Mutating an antibody Fv against ribosomal protein uL23

The starting design is an antibody Fv modelled against uL23, a protein of the bacterial large ribosomal subunit. All structures here are computed, and each reported effect comes from a model's assessment of the interface, with nothing measured.

Target: MEAHDIIIRPIITEKTMDGNTQKKYTFEVAKEATKIDVKRAVEAAFGVKVSKVNTLHVRGRLRRQGRYQGYTRSWKKAVVTLTEESRTIEFFESMV

Starting design: VH: QVQLQQSGPELEKPGASVKISCKASGYTYTFNVFNWVKQSHGKSLEWIGLIIDYNDKTSYNQKFRGKATLTVDKSSSTAYMDLLSLTSEDSAVYFCARTNYPNPTFDYWGSGTPVTVSS VL: DIELTQSPAIMSASPGEKVTMTCSASSSVKYIHWYQQKSGTSPKRWIYDTSKLASGVPGRFSGSGSGNSYSLTISSVEAEDDATYYCQQFSNAIWTFGSGTKVEIK

Here is the predicted structure of the unmutated complex.
């Protein structure tokens, strides 16, 4: 399973990037990806060293369209923590 | 084989606006960060700004705020730059390029779009 | 904003000569990247992270430096090295290019 199949997108918001002073980055990842899959993919895609991966399930948002009401798709979030010696992903830190 | 395919040359009158495009194709990242760079004839490169295709976030060189507006269509992998209120100083070749990680450099460049503003 | 000053603006060299060009930053930076541009073409990434060669770049090229002062060296120039070389840095969400050094091979 290739890195591009595992890492779907970075999540760059003021809230998620506050963790970057602690070398943490947030991504949407494939639902079937394990923590080990995510670690390998992030290290390969961004040239960093990962110490920890935390994953969680995110329920889709409630959406109203006329009389219809339903949830958008659910997805998997991964919070990736880099080692102390790793370089940061400087670009993401600058985009808040 | 990543390619950034830019729209063709533009000839415009002072005061007009122009919109140029840059389409990413081939093997790409799961998302792209498009950059635009100006090169006037015989002069150095100037970074204009960037746009992120999955969330439309932008960053601009202050010099180009009010001059350039960046947009992107993720479904077609195409970035756009609008240049407003053209003057002869806007005559240049405009390149698009993409950012790579974690070392934020431009690993792929388009061939450039010449824009000529006649007097 | 950080300014990058390249020197010299233009230089001439004969094949086999060693050439060195400099890139000076107005404030300390972590990395300098270099791009090669031949007349009528797009720039190409040449050296990144100060000293790492991009794929396909001949081993005669090297980059060095730290803080405010960086250089690109060609140990023995060849005719194909006739180009303009630009340095670049990234800080505070802004990319900056140097003014370029044009190398003319006699």
């Amino acid at each position: 399973m290739e890195a591009h199949d595992i890492i779907i997108r970075p999540i760059i918001t003021e809230k998620t990037m506050d963790g970057n002073t602690q070398k943490k980055y947030t991504f949407e990842v494939a639902k079937e990806a394990t923590k080990i899959d995510v670690k390998r993919a992030v290290e390969a895609a961004f040239g960093v060293k990962v110490s920890k991966v935390n994953t969680l399930h995110v329920r889709g948002r409630l959406r109203r369209q006329g009389r219809y009401q339903g949830y958008t798709r659910s997805w998997k979030k991964a919070v990736v923590t880099l080692t102390e010696e790793s370089r940061t992903i400087e670009f993401f830190e600058s985009m808040v | 084989q990543v390619q950034l395919q830019q729209s063709g040359p533009e000839l415009e009158k002072p005061g007009a606006s122009v919109k140029i495009s840059c389409k990413a194709s081939g093997y790409t990242y799961t998302f792209n960060v498009f950059n635009w760079v100006k090169q006037s004839h015989g002069k150095s490169l100037e970074w204009i700004g960037l746009i992120i295709d999955y969330n439309d976030k932008t960053s601009y060189n202050q010099k180009f705020r009010g001059k350039a507006t960046l947009t992107v269509d993720k479904s077609s992998s195409t970035a756009y730059m609008d240049l407003l209120s053209l003057t002869s100083e806007d005559s240049a070749v405009y390149f698009c390029a993409r950012t790579n990680y974690p070392n934020p450099t431009f690993d792929y460049w388009g061939s450039g779009t010449p824009v000529t503003v006649s007097s | 904003d950080i300014e990058l000053t390249q020197s010299p603006a233009i230089m001439s060299a004969s094949p086999g000569e060693k050439v060195t060009m400099t890139c000076s930053a107005s404030s300390s930076v972590k990395y300098i990247h270099w791009y090669q541009q031949k007349s009528g073409t797009s720039p190409k990434r040449w050296i990144y992270d100060t000293s790492k060669l991009a794929s396909g770049v001949p081993g005669r090229f090297s980059g060095s430096g730290s803080g405010n002062s960086y250089s690109l060296t060609i140990s023995s120039v060849e005719a194909e090295d006739d180009a303009t070389y630009y340095c670049q840095q990234f800080s505070n969400a802004i990319w900056t290019f140097g003014s370029g050094t044009k190398v003319e091979i006699k």

Numbering is sequential along each chain, and antibody residues are labelled heavy or light.

Heavy V33, L50, I52 and Y101 and light F90 and W95 gather around target F91, in a helix near the C-terminus. Heavy Y27 and T30 meet target H4, heavy F31 and Y54 lie against target P10 on a strand, and heavy Y101 and P102 touch target F46. Light D49 forms a salt bridge with target R87. Each candidate is made from, and compared with, the best design so far, called the working design.

1. Q: What does heavy I52P do? A: Predicted affinity increases. In CDR-H2, isoleucine packs against target F91 and M95, whereas proline only grazes M95. Heavy Y54 gains target I12 but loses its hydrogen bond to the P10 backbone, and light Y31 loses one to target R87. These contacts do not explain the gain, though proline may usefully stiffen the loop. This becomes the working design.

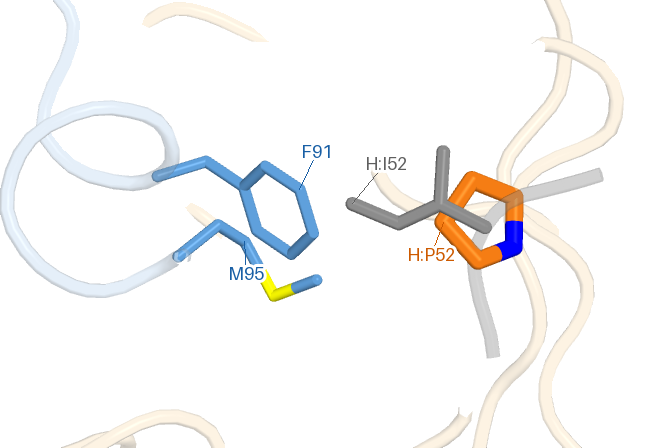
Heavy I52P beside target F91 and M95, with the old side chain gray, the new one orange and target residues blue. Throughout, dashed lines are the polar contacts of just the one model drawn; the text follows the consensus of the predictions, so the two can differ.

2. Q: What follows from heavy P102I/P104H with light D49N? A: Predicted affinity decreases sharply. The CDR-H3 prolines normally touch target F46, R87 and E90, and light D49 pairs with R87. The candidate cannot be placed reliably. Lost loop rigidity or the missing charge could be responsible, and the mutations are dropped.

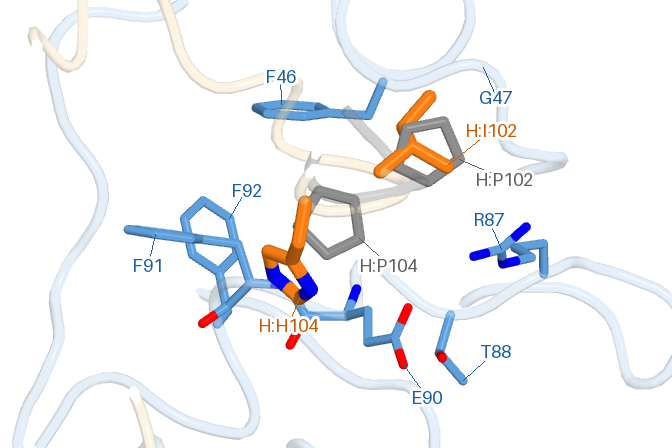
Heavy P102I/P104H laid onto the earlier pose, near target F46, R87, E90 and F91.

3. Q: How do heavy Y27R/Y29L and light Y31T fare? A: They decrease predicted affinity and are set aside. In CDR-H1, heavy R27 trades packing against target H4 for a backbone hydrogen bond, while heavy L29 still touches target A45. Light T31 loses the tyrosine's contact with target E90. Removing aromatic surface may be the cost, but no single mutation can be blamed.

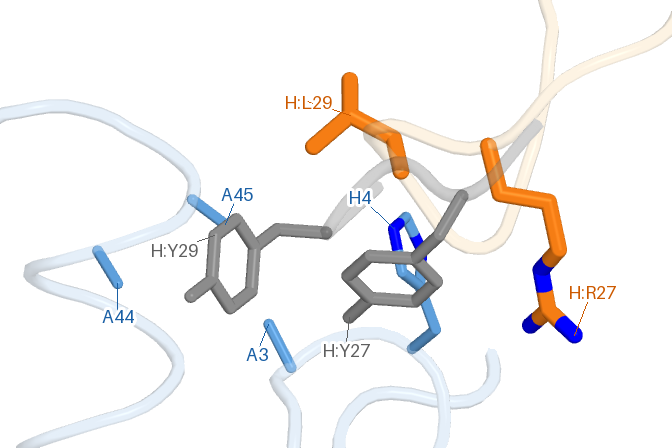
Heavy Y27R/Y29L with target A3, H4, A44 and A45.

4. Q: What happens with heavy Y54F/Y101A and light F90L? A: Predicted affinity decreases, so the working design stays. Heavy F54 keeps target P10 and I12. Heavy A101, however, only brushes the hydrophobic patch that tyrosine covers at target F46, I89, F91 and F92. Light L90 keeps target S94 but loses F91, and the pose shifts. Thinner packing around F91 is a plausible cause.

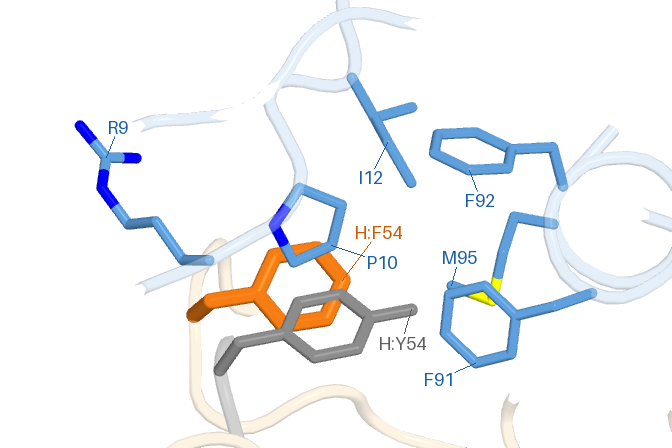
Heavy Y54F near target R9, P10 and I12.

5. Q: What about heavy Y27N with light K30R/D49W? A: A large decrease in predicted affinity rules them out. In the working design, heavy Y27 rests on target H4, light K30 skims target E90, and light D49 pairs with target R87. No dependable pose emerges for the candidate. Tryptophan cannot replace the salt bridge, though its share of the loss is unknown.

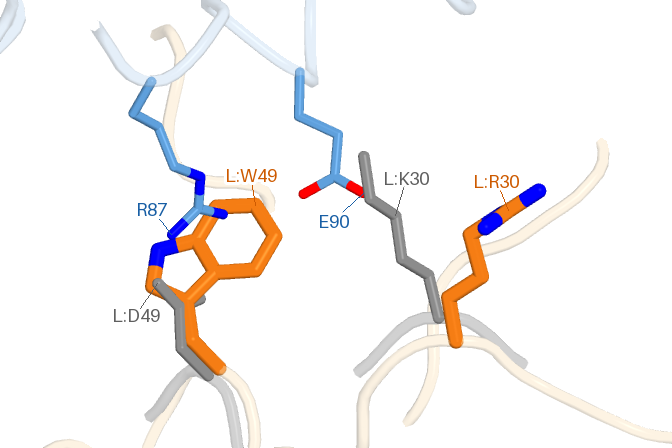
Light K30R/D49W laid onto the earlier pose, beside target R87 and E90.

6. Q: What is the effect of heavy F31M? A: Predicted affinity decreases steeply. This CDR-H1 phenylalanine sits among target R9, P10, F46 and F92, and with methionine the model finds no convincing pose. Both side chains are hydrophobic, so the site probably needs the ring's flat, rigid shape. Phenylalanine stays.

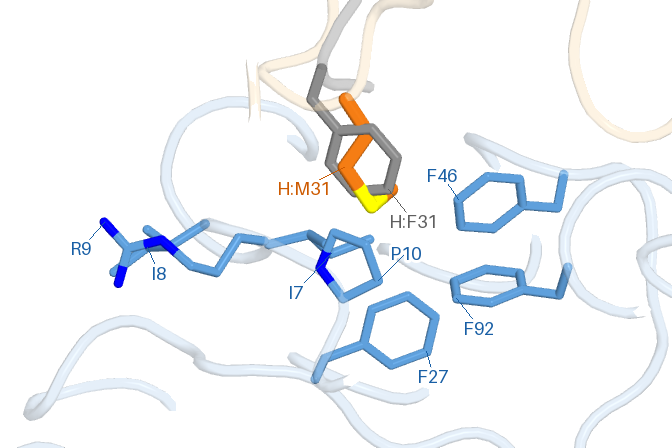
Heavy F31M among target R9, P10, F46 and F92.

7. Q: How does the design respond to heavy Y27T/T30F and light D49W? A: Its predicted affinity decreases greatly, and the mutations are discarded. They remove the ring against target H4 and the acid facing target R87, while adding bulk at heavy position 30, which has no steady contact at this stage. The resulting pose is uncertain. Candidate 5 also replaces heavy Y27 and light D49, so neither is singled out.

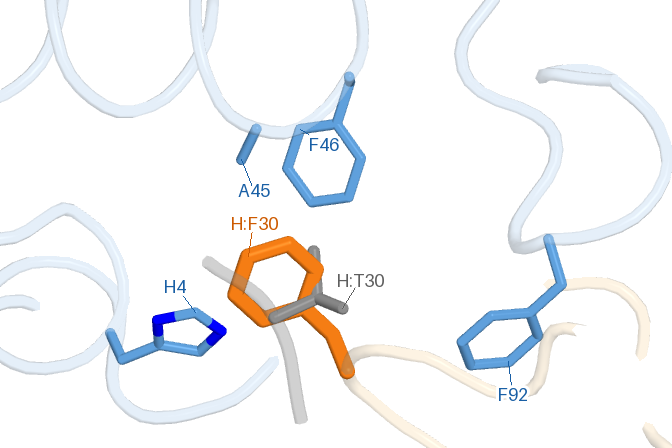
Heavy T30F near target H4, A45, F46 and F92.

8. Q: What does heavy Y54M bring? A: It brings a large decrease in predicted affinity. Tyrosine lies against target P10 and I12, which methionine hardly reaches. New packing of heavy P52 on target M95 and light A93 on target S94 does not compensate. Aromatic rings stack well on proline, which may be why tyrosine suits this spot. It is retained.

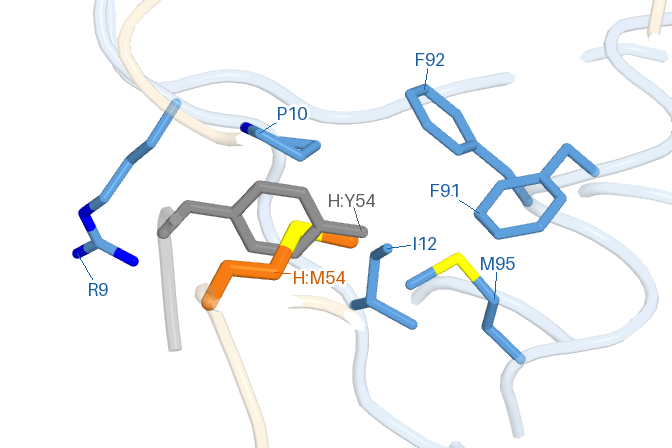
Heavy Y54M beside target R9, P10 and I12.

9. Q: Where does heavy P52I/Y101F/P104L lead? A: Predicted affinity decreases, and the working design stands. The restored heavy I52 packs against target M95, and heavy L104 meets target F91 where proline meets E90. The pose shifts, with heavy F101 reaching target I7, R9, P10 and F27. Meanwhile, heavy V33 and L50 lose target F91 and heavy Y54 loses P10, so the new contacts may displace more useful ones.

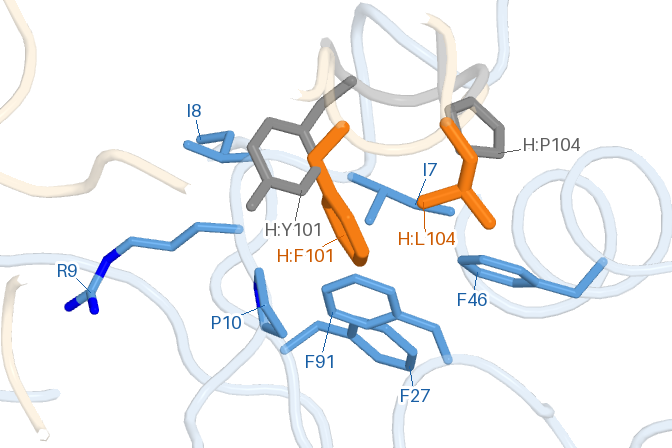
Heavy Y101F/P104L near target P10, F27, F46 and F91, with the old binder laid onto the new pose.

10. Q: What comes of heavy V33T? A: Predicted affinity increases. Threonine has much the same shape as valine and keeps this CDR-H1 position against target F91. Heavy Y101 gains a backbone-to-backbone hydrogen bond with F91, heavy Y29 reaches target F46, and light A93 reaches target M95. The benefit may come from the surrounding loops settling, since the hydroxyl shows no bond to the target. The mutation is carried forward.

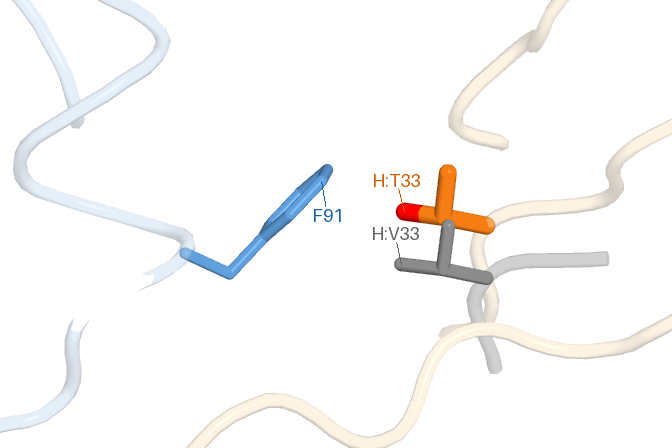
Heavy V33T against target F91.

11. Q: What does heavy P104N do? A: Predicted affinity is essentially unchanged. Proline packs against target E90 and F91, while asparagine touches them only lightly. Heavy F31 gains target I7 and F46, but heavy T99 loses target F91 and heavy Y101 loses its backbone bond to it. The changes appear to balance, and the working design remains as it is.

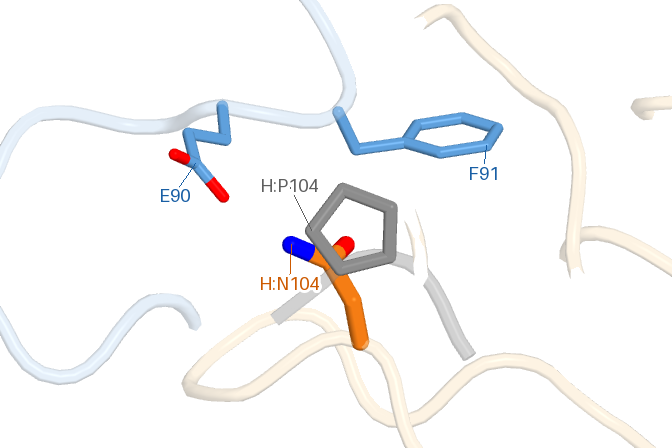
Heavy P104N beside target E90 and F91.

12. Q: How about heavy Y29L/P104R with light A93V? A: Predicted affinity decreases heavily, and none is kept. Before mutation, heavy Y29 touches target A45 and F46, heavy P104 touches target E90 and F91, and light A93 touches target M95. Afterwards no pose can be trusted. Arginine or valine might crowd the target helix, but the cause is unresolved.

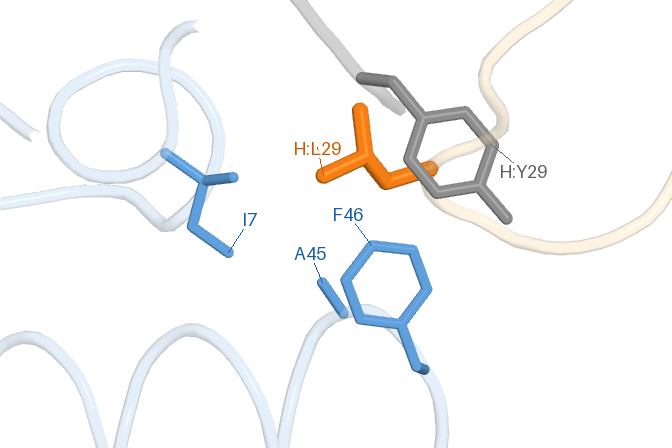
Heavy Y29L near target I7, A45 and F46.

13. Q: What results from heavy N55D/T99L/P104N? A: The result is an increase in predicted affinity. In CDR-H3, heavy L99 offers target F91 a larger, more hydrophobic partner than threonine, while heavy N104 again only skims target E90 and F91. Heavy D55 gives up a faint contact with target I12. Since heavy P104N alone is neutral, the gain probably involves the other mutations, though neither is isolated. All three enter the working design.

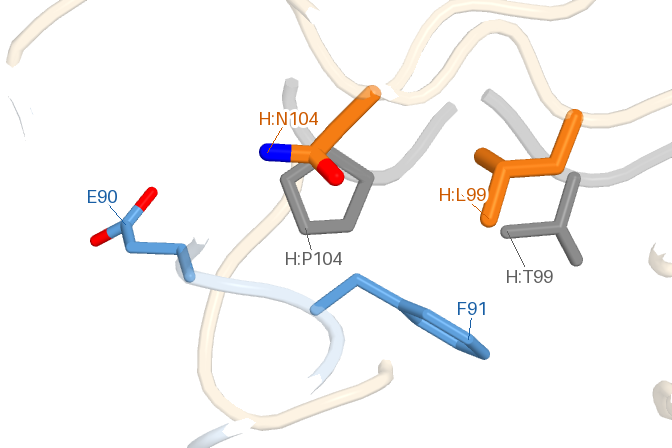
Heavy T99L/P104N with target E90 and F91.

14. Q: What happens with light Y31Q/F90K/A93T? A: Predicted affinity decreases sharply, so the light chain is left as it is. The original residues pack against target R87, E90 and S94 respectively, and light A93 also makes a backbone hydrogen bond to S94. No replacement holds a steady contact, and the Fv adopts a different pose. Together, the originals seem to help orient it.

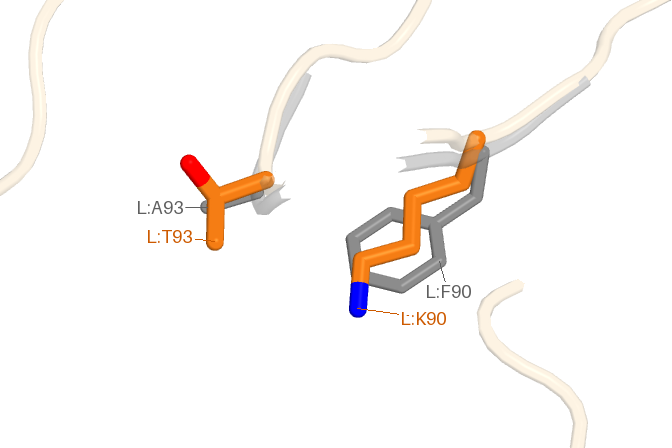
Light F90K/A93T with the old binder laid onto the new pose and no target residue close enough to draw.

15. Q: What is the effect of heavy D56G? A: Predicted affinity stays about level. Neither aspartate nor glycine at this CDR-H2 position makes steady contact with the target, which may explain the tolerance. Elsewhere, small changes include heavy F31 exchanging target I7 for I8. The mutation is not adopted.

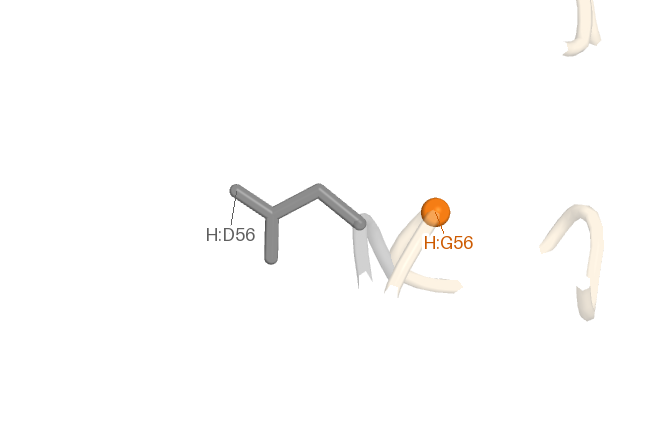
Heavy D56G with the old binder laid onto the new pose and no target residue within drawing range.

16. Q: How does heavy Y54V fare? A: Predicted affinity decreases, and tyrosine is kept. Valine touches target R9 instead of P10, and heavy T30 loses its hydrogen bond to the target I8 backbone. As with methionine, a non-aromatic side chain covers P10 poorly, suggesting that the ring matters.

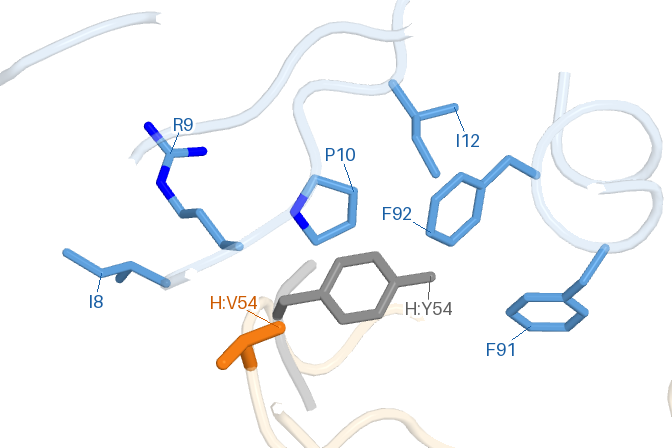
Heavy Y54V near target R9, P10 and I12.

17. Q: What does light F90L do on its own? A: It decreases predicted affinity. The CDR-L3 phenylalanine packs against target E90, whereas leucine finds no lasting contact. Across the interface, heavy T30 moves its hydrogen bond from the backbone of target I8 to that of H4. Leucine may lack the reach to brace the helix, and it is not kept.

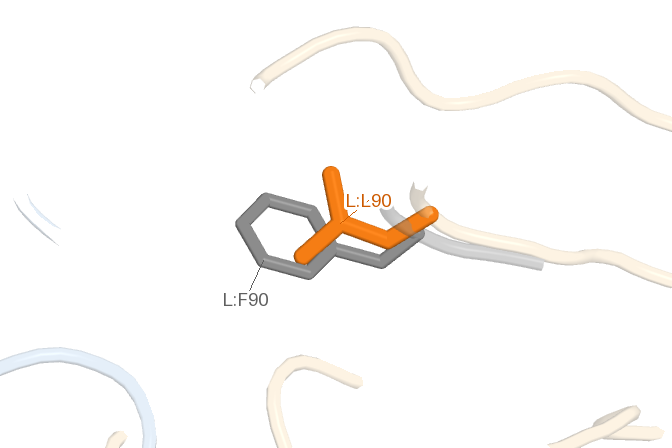
Light F90L with the old binder laid onto the new pose and no target residue near enough to show.

18. Q: And light F90I? A: The decrease in predicted affinity is large. Isoleucine also loses target E90, and heavy T33 loses target F91. New backbone hydrogen bonds from heavy Y101 to both residues do not make up for this. Branching close to the backbone may fit even less well than leucine does, and phenylalanine stays.

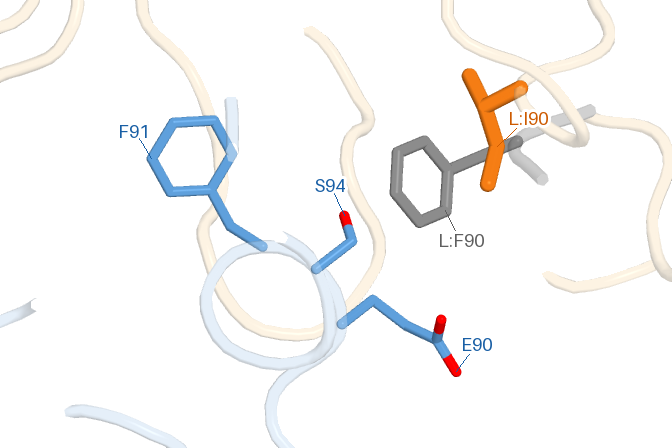
Light F90I near target E90, F91 and S94.

The best design overall is candidate 13, carrying heavy V33T/I52P/N55D/T99L/P104N and the original light chain. Its predicted affinity is far higher than the starting design's, and its interface is modelled with confidence.

Final design: VH: QVQLQQSGPELEKPGASVKISCKASGYTYTFNTFNWVKQSHGKSLEWIGLIPDYDDKTSYNQKFRGKATLTVDKSSSTAYMDLLSLTSEDSAVYFCARLNYPNNTFDYWGSGTPVTVSS VL: DIELTQSPAIMSASPGEKVTMTCSASSSVKYIHWYQQKSGTSPKRWIYDTSKLASGVPGRFSGSGSGNSYSLTISSVEAEDDATYYCQQFSNAIWTFGSGTKVEIK

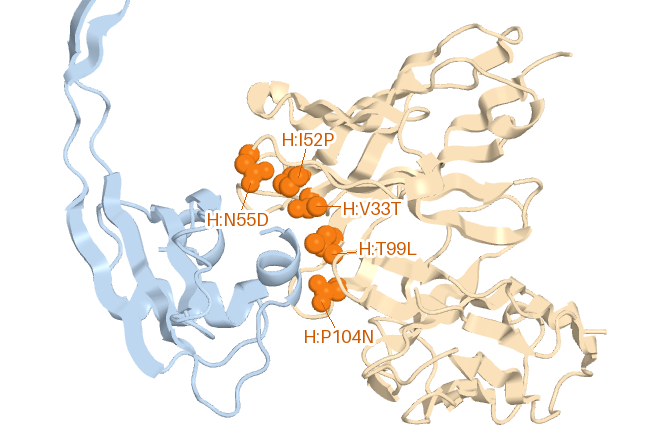
The whole final complex, with the target pale blue, the binder pale orange and side chains that differ from the start as orange spheres.

What does this target want from a binder? The predictions favor close, largely hydrophobic packing around target F91, supplied by heavy T33, L50, L99 and Y101 and light W95, with proline at heavy position 52 nearby. They favor aromatic rings at three positions tested singly: heavy F31 among target I7, R9, P10 and F46, heavy Y54 on target P10, and light F90 against target E90.

They also lean toward keeping heavy Y27 and Y29 near target H4, heavy Y101 and P102 at target F46, and light Y31 and the acidic light D49 at target R87, although these change only in combinations. Heavy position 56 tolerates glycine, and heavy position 104 tolerates asparagine. Above all, the predictions argue against replacing the contacting rings with aliphatic side chains, even hydrophobic ones, and against counting on new contacts that come at the expense of packing on target F91 and P10.